# A nanobody against the type IV secretion protein Rhs

The nanobody covers a patch of β-strands and adjoining loops on the type IV secretion protein Rhs, where charged side chains lie among tyrosines and aliphatic residues. Every structure and outcome here is predicted, and none rests on a binding measurement.

Target sequence: MKTKIFIIIILSLCGLSLPAQDKPSKSNLTVKEWNIDAGSNQKVLDHLTIYNESGKKIEEAEYDRKGQKWRKKFEYSPDGKLQRVLTYDSSNRLDNIRKFEFNELGRKKTEYVYDSKGKLKRCKVYEYSYAASGD

Starting nanobody: QVQLQESGGGLVQAGGSLRLSCAGSGRTSNLDEMAWFRQAPGKEREFVSSISWTSGSTVYRDSVKGRFTIARDNAANAVYLQMNSLKPEDTAVYYCAAKTILSTEWYWGQGTQVTVSS

Predicted structure:
Amino acid sequence: MKTKIFIIIILSLCGLSLPAQDKPSKSNLTVKEWNIDAGSNQKVLDHLTIYNESGKKIEEAEYDRKGQKWRKKFEYSPDGKLQRVLTYDSSNRLDNIRKFEFNELGRKKTEYVYDSKGKLKRCKVYEYSYAASGD
Amino acid sequence: QVQLQESGGGLVQAGGSLRLSCAGSGRTSNLDEMAWFRQAPGKEREFVSSISWTSGSTVYRDSVKGRFTIARDNAANAVYLQMNSLKPEDTAVYYCAAKTILSTEWYWGQGTQVTVSS
Repeated sequence: MKTKIFIIIILSLCGLSLPAQDKPSKSNLTVKEWNIDAGSNQKVLDHLTIYNESGKKIEEAEYDRKGQKWRKKFEYSPDGKLQRVLTYDSSNRLDNIRKFEFNELGRKKTEYVYDSKGKLKRCKVYEYSYAASGD
Repeated sequence: QVQLQESGGGLVQAGGSLRLSCAGSGRTSNLDEMAWFRQAPGKEREFVSSISWTSGSTVYRDSVKGRFTIARDNAANAVYLQMNSLKPEDTAVYYCAAKTILSTEWYWGQGTQVTVSS
């Protein structure tokens, strides 16, 4: 029943290094990144990342002093590939949806971009080729 | 909302074939994907196959690849599952599922029983 939440604070300005060890699980992980004002010690949320049970990112948001800047939700197909990304604006209203389709090798084949009403706005098609061997 | 009705389930001997049908109705204007899932007694519901409504691209669970074929009829808002070389482990309730472009959850049918006897 219990999901462990790991709060990772990056102390890059302090020059601290993490000990060498096996990577912690991302299963059901939530990461909050806080900016702390050096003068006031006021704590302001900067970034949020949420992972699902499989350790895959399902939600991400960025903030500033005015609140949410943007939010993204990530959906995966049953075979585990990233299928859709839903992007929300600062008022948490849907802005666009990107949908991905993959070829038999697992590479992106097509990206569809829809507006907030589900209308297709554009499509990107990926073409892959290899340089000839032995040049 | 999207409403889904499955048909074509039944009892069949191992090695036999069945064809499932699923008809969609209601708010089908932005259909994005249709799929089949299945649930055996005491097990979690599992993915079987899906088809993109716009491109026709298909995905199959590894254990059914080469035996099952998903097909669509966009004009009829219907999806089909041809199941060949059936095995007793394919015994389950089969559910039709659909997503629209704007939905974040699958819409589900009522399910149809498939029983494969040895």

Numbering is sequential along each chain, with no antibody scheme. In the starting design, our first running best, CDR1 meets target Gln83 and Lys99, CDR2 meets target Asp79 and Glu101, and CDR3 reaches target Glu75, Arg84, Tyr114, Lys117 and Gly118. All mutations are in the binder.

## The three CDR loops

Round 1 combines Val59Ser in CDR2 with Ile101Pro and Leu102Met in CDR3, and predicted binding is much weaker. The original residues rest against target Asp79, Tyr114, Lys117 and Gly118, and binder Ile101 makes a backbone hydrogen bond to target Arg84. Proline may distort that backbone, but the variant cannot be placed reliably and no single mutation can be blamed.

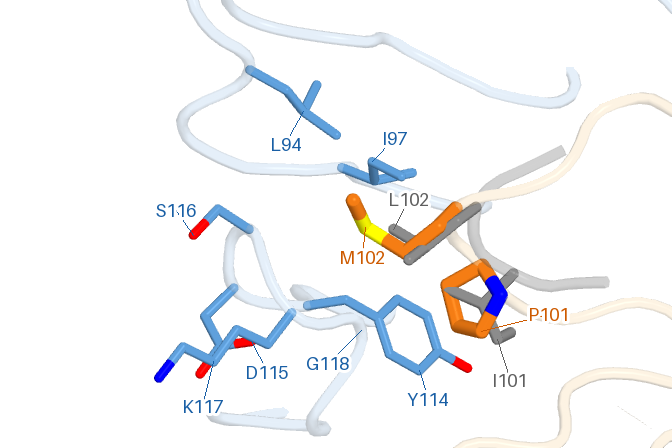
Leu102Met and Ile101Pro near target Tyr114, Lys117 and Gly118, with old side chains gray, new ones orange and target residues blue. The close-ups each come from a single predicted structure, whose polar contacts are dashed; the text follows the consensus of the predictions, so the two can differ.

Round 2 tries Thr28Ile in CDR1, and predicted affinity is essentially unchanged. Neither side chain keeps a contact with the target, which probably explains the indifference. Threonine stays.

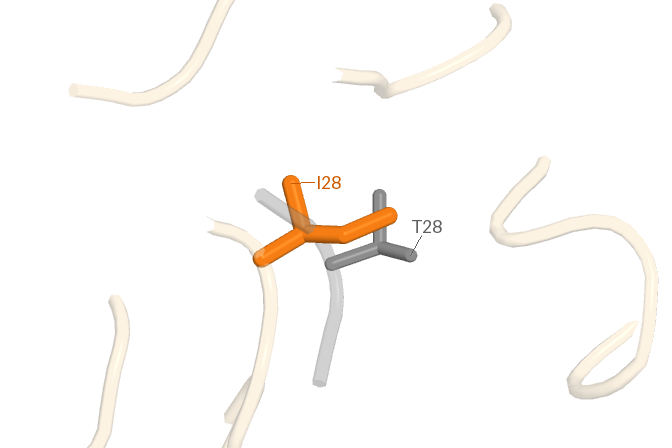
Thr28Ile, with no target residue near enough to draw.

In round 3, Asp32Glu in CDR1 and Thr54Ala in CDR2 are predicted to impair binding severely. Binder Asp32 holds target Lys99 through packing, a salt bridge and a backbone hydrogen bond, while Thr54 only grazes target Tyr112. The longer glutamate might spoil the geometry despite keeping the charge, though the new complex is too uncertain to tell.

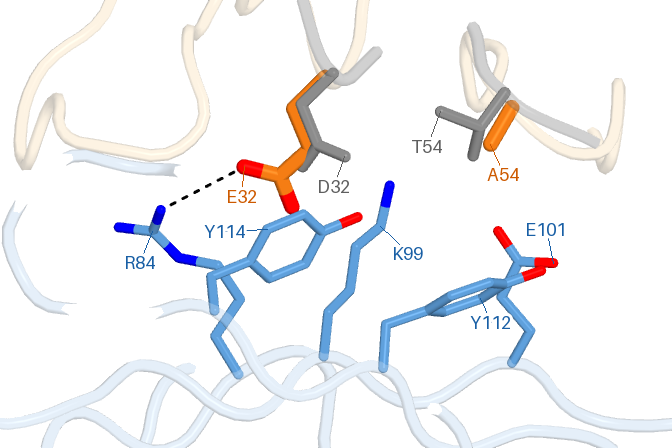
Asp32Glu and Thr54Ala with target Arg84, Lys99 and Tyr112.

Round 4 pairs Thr54Phe with Ser57Thr in CDR2 and scores far below the running best. Both original residues make only glancing contacts, Thr54 with target Tyr112 and Ser57 with target Glu101 and Lys109. These do not explain the loss, and the variant has no dependable placement.

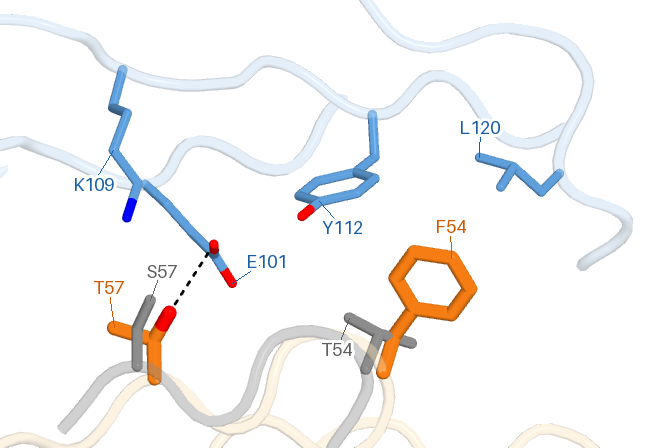
Thr54Phe and Ser57Thr beside target Glu101, Lys109 and Tyr112.

With Ser55Tyr in CDR2 and Ile101Lys in round 5, predicted affinity decreases sharply. A bulky ring replaces the serine that hydrogen-bonds to target Glu101, and a charge replaces the hydrocarbon lying against target Tyr114 and Gly118. Either could be costly, but the new contacts are unresolved.

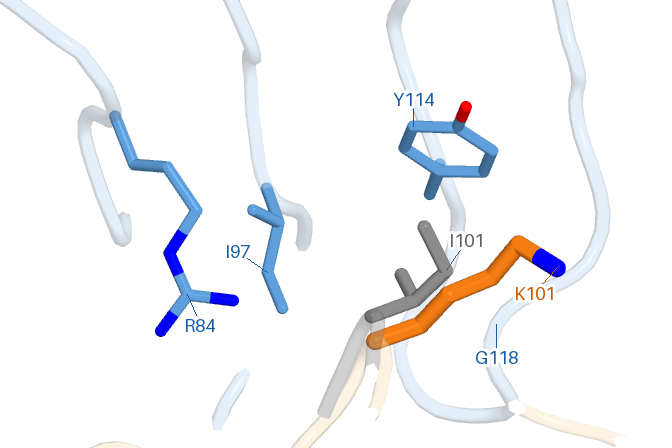
Ile101Lys among target Arg84, Ile97, Tyr114 and Gly118.

Round 6 introduces Ser55Ala, Val59Arg and Leu102Val, and predicted binding is weaker. Alanine lacks the hydroxyl for target Glu101, arginine adds bulk and charge near target Asp79, and valine has less reach toward target Lys117. Without a trustworthy structure, these remain possible causes only.

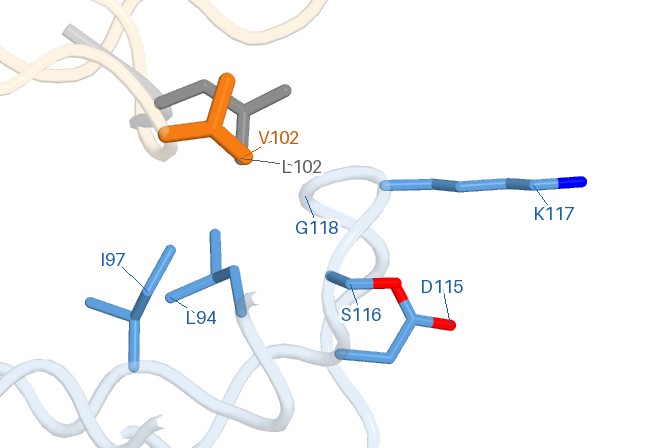
Leu102Val near target Leu94, Ile97 and Lys117.

Round 7 tests Thr54Arg alone, and predicted affinity increases. Where threonine brushed target Tyr112, arginine lies against it, plausibly because a long side chain with a flat, positive tip suits an aromatic ring. Binder Glu33 also gains a salt bridge to target Lys99. This variant becomes the running best.

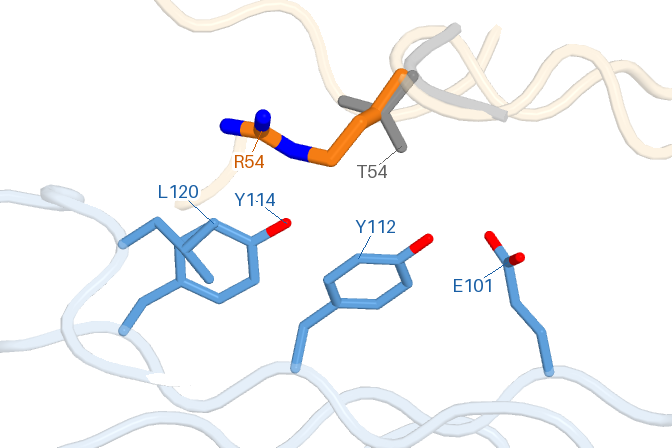
Thr54Arg with target Tyr112, Tyr114 and Leu120.

## The charged strands and the CDR3 tip

Round 8 makes Ser52Ile in CDR2 and Leu102Phe, which together score far below the running best. Isoleucine cannot reproduce the serine's hydrogen bond to target Glu101, and phenylalanine may crowd target Lys117 and Gly118. The prediction settles on no clear arrangement.

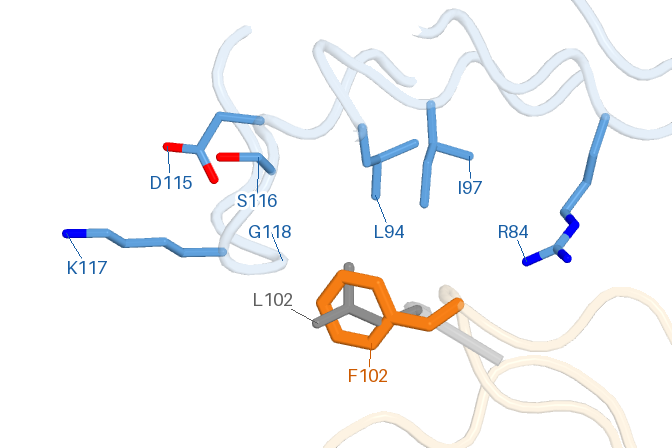
Leu102Phe beside target Leu94, Lys117 and Gly118.

In round 9, the CDR3 mutations Lys99Asp, Ile101Leu and Leu102Trp make predicted binding much weaker. Binder Lys99 forms a salt bridge with target Glu75, so aspartate could turn attraction into repulsion. The other mutations reshape side chains facing target Tyr114, Lys117 and Gly118. How this variant would sit is uncertain.

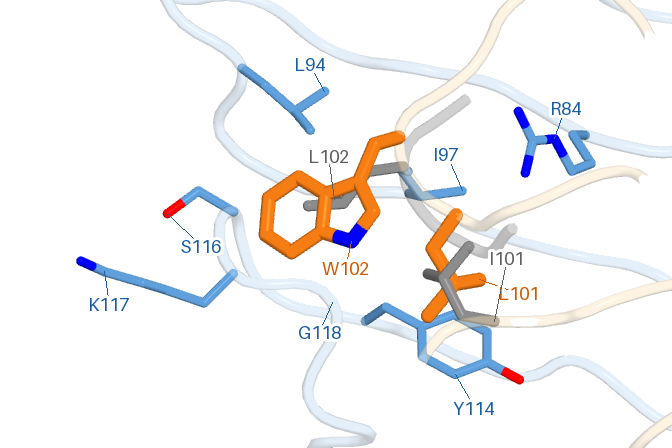
Ile101Leu and Leu102Trp, laid onto the earlier design's pose, near target Tyr114, Lys117 and Gly118.

Round 10 brings Glu33Leu in CDR1 and Thr104Gln in CDR3, and predicted affinity decreases. Leucine gives up a hydrogen bond to target Gln83 and the salt bridge to target Lys99. Glutamine settles against target Leu86, which threonine only skimmed, but that apparently fails to repay the lost polar contacts.

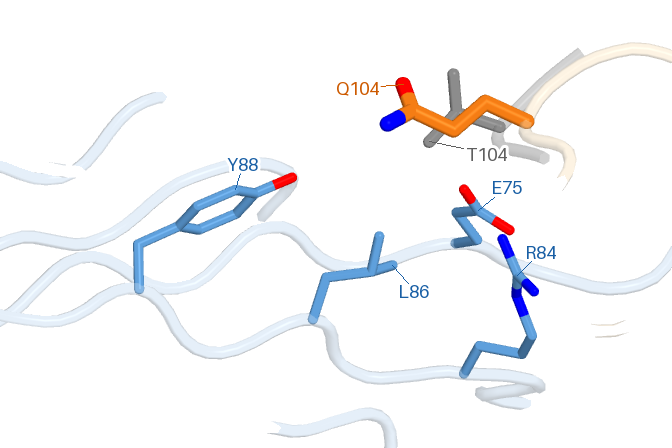
Thr104Gln with target Glu75, Arg84, Leu86 and Tyr88.

Arg54Leu and Leu102Ile, in round 11, are predicted to impair binding greatly. Binder Leu54 still meets target Tyr112, and Ile102 exchanges target Gly118 for Ile97 while keeping Lys117. However, the salt bridge from binder Glu33 to target Lys99 disappears. Hydrophobic contact alone may be unable to replace arginine, although the two mutations are not separated.

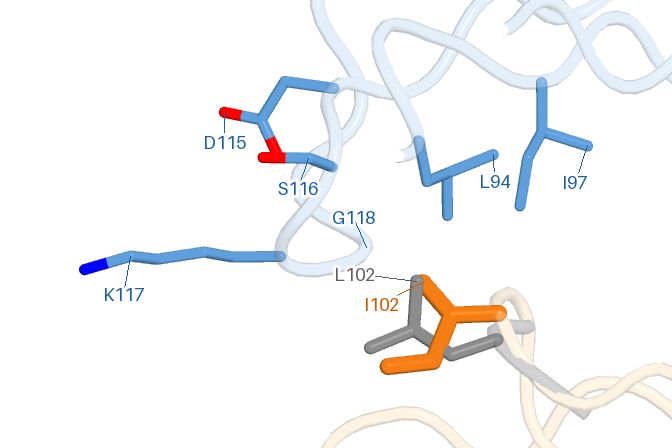
Leu102Ile near target Ile97, Lys117 and Gly118.

Round 12 tests Ser55Asp, and predicted binding is weaker. Aspartate gains a salt bridge to target Lys109 and a hydrogen bond to target Tyr112, and binder Ser57 also bonds to that lysine. But the hydrogen bond to target Glu101 gives way to two negative charges side by side, and binder Glu33 loses its salt bridge. These costs seem to outweigh the gains.

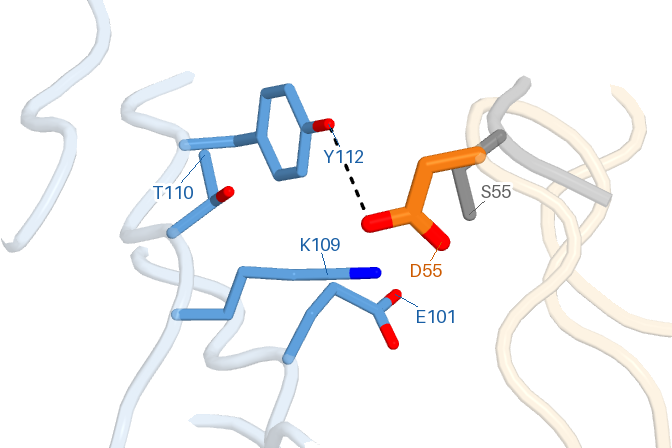
Ser55Asp among target Glu101, Lys109 and Tyr112.

Round 13 makes Leu102Trp alone and scores far below the running best. Leucine fits against target Lys117 and Gly118, whereas the tryptophan variant yields no credible complex. Here the loss belongs to one mutation, and the large ring is a likely cause.

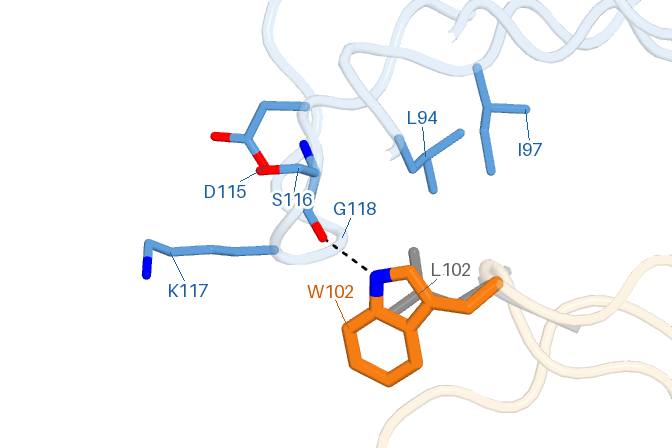
Leu102Trp beside target Leu94, Ile97, Lys117 and Gly118.

## The target's loops

With Asn30Gln in CDR1 and Val59Met in round 14, predicted binding is stronger. Asparagine scarcely reached target Lys117, but glutamine hydrogen-bonds to its backbone. Binder Val59 has no persistent contact in the running best, whereas methionine lies along target Ser77, Pro78 and Asp79. Added reach with suitable chemistry may help at either site, and both mutations are carried forward.

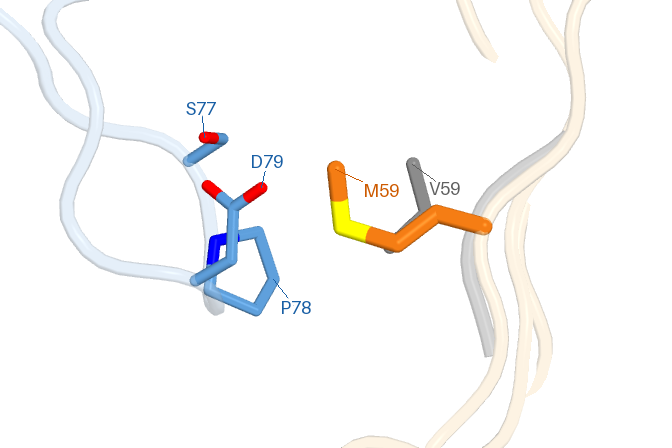
Val59Met with target Ser77, Pro78 and Asp79.

Round 15 combines Thr100Tyr, Leu102Thr and Glu105Ser in CDR3, and is predicted to improve binding. Binder Thr102 keeps target Lys117 and trades Gly118 for Leu94. Position 100 still only grazes target Arg84, and position 105 still has no lasting contact. Elsewhere, binder Arg54 gains a hydrogen bond to target Tyr114 and binder Glu33 presses against target Lys99, although binder Lys99 now sits near the positive target Arg84. The interface may have settled differently, but credit cannot be divided. All three mutations are kept.

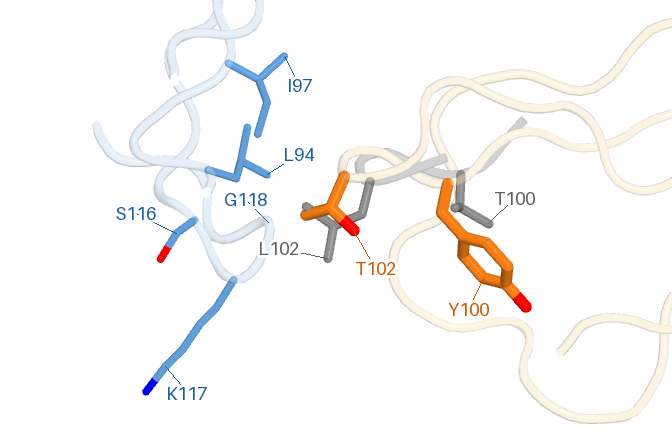
Leu102Thr and Thr100Tyr with target Leu94, Ile97 and Lys117.

Round 16 tries Gln30Thr and Thr102Phe, and predicted affinity decreases. Binder Gln30, which by now rests on target Gly118, becomes a threonine that hardly reaches target Lys117. Phenylalanine makes only faint contact with target Leu94, Ile97, Ser116 and Lys117. Both sites appear to fit more loosely, and neither mutation is kept.

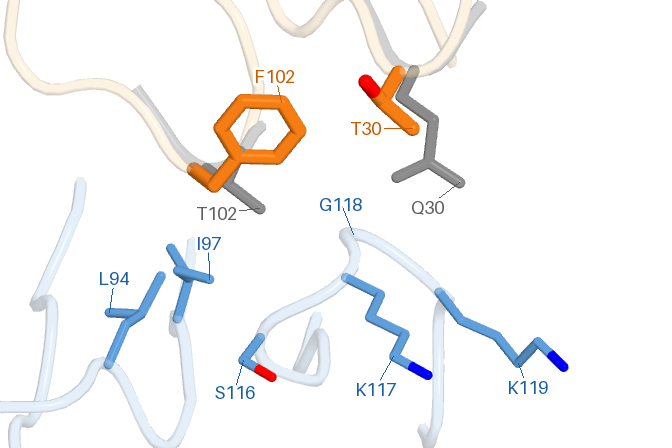
Gln30Thr and Thr102Phe near target Leu94, Lys117 and Gly118.

## The whole interface

The best design overall comes from round 15 and carries Asn30Gln, Thr54Arg, Val59Met, Thr100Tyr, Leu102Thr and Glu105Ser. Its predicted binding is much stronger than that of the start, and its interface is modelled with confidence.

Final nanobody: QVQLQESGGGLVQAGGSLRLSCAGSGRTSQLDEMAWFRQAPGKEREFVSSISWRSGSTMYRDSVKGRFTIARDNAANAVYLQMNSLKPEDTAVYYCAAKYITSTSWYWGQGTQVTVSS

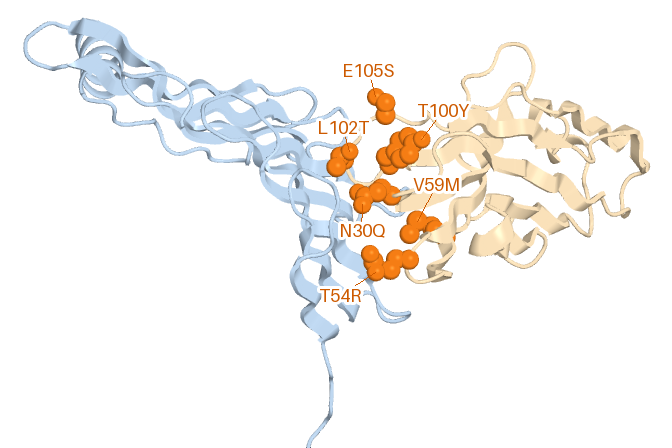
The final complex, with the target pale blue, the binder pale orange and side chains that differ from the start as orange spheres.

The predictions favor matched polar contacts across the strands. Acidic binder Asp32 and Glu33 engage target Lys99, with Asp32 also reaching target Arg84 and Glu33 target Gln83. The small hydroxyls of binder Ser52 and Ser55 serve target Glu101, binder Lys99 pairs with target Glu75, and the binder backbone at 101 and 103 bonds to target Arg84.

Around these, the predictions favor arginine at binder position 54, against target Tyr112, Tyr114 and Leu120, the only gain traced to a single mutation. Hydrophobic binder Phe47 and Met59 cover the target loop around Pro78, and binder Ile101 covers target Tyr114. Binder Gln30 reaches target Gly118, while the compact Thr102 and Thr104 meet target Leu94 and Leu86, respectively.

The clearest things to avoid are a negative charge beside target Glu101 and tryptophan at binder position 102. With less certainty, because those mutations came in groups, the predictions also disfavor phenylalanine at 102, replacing Ile101, and removing the side chains that make the polar contacts.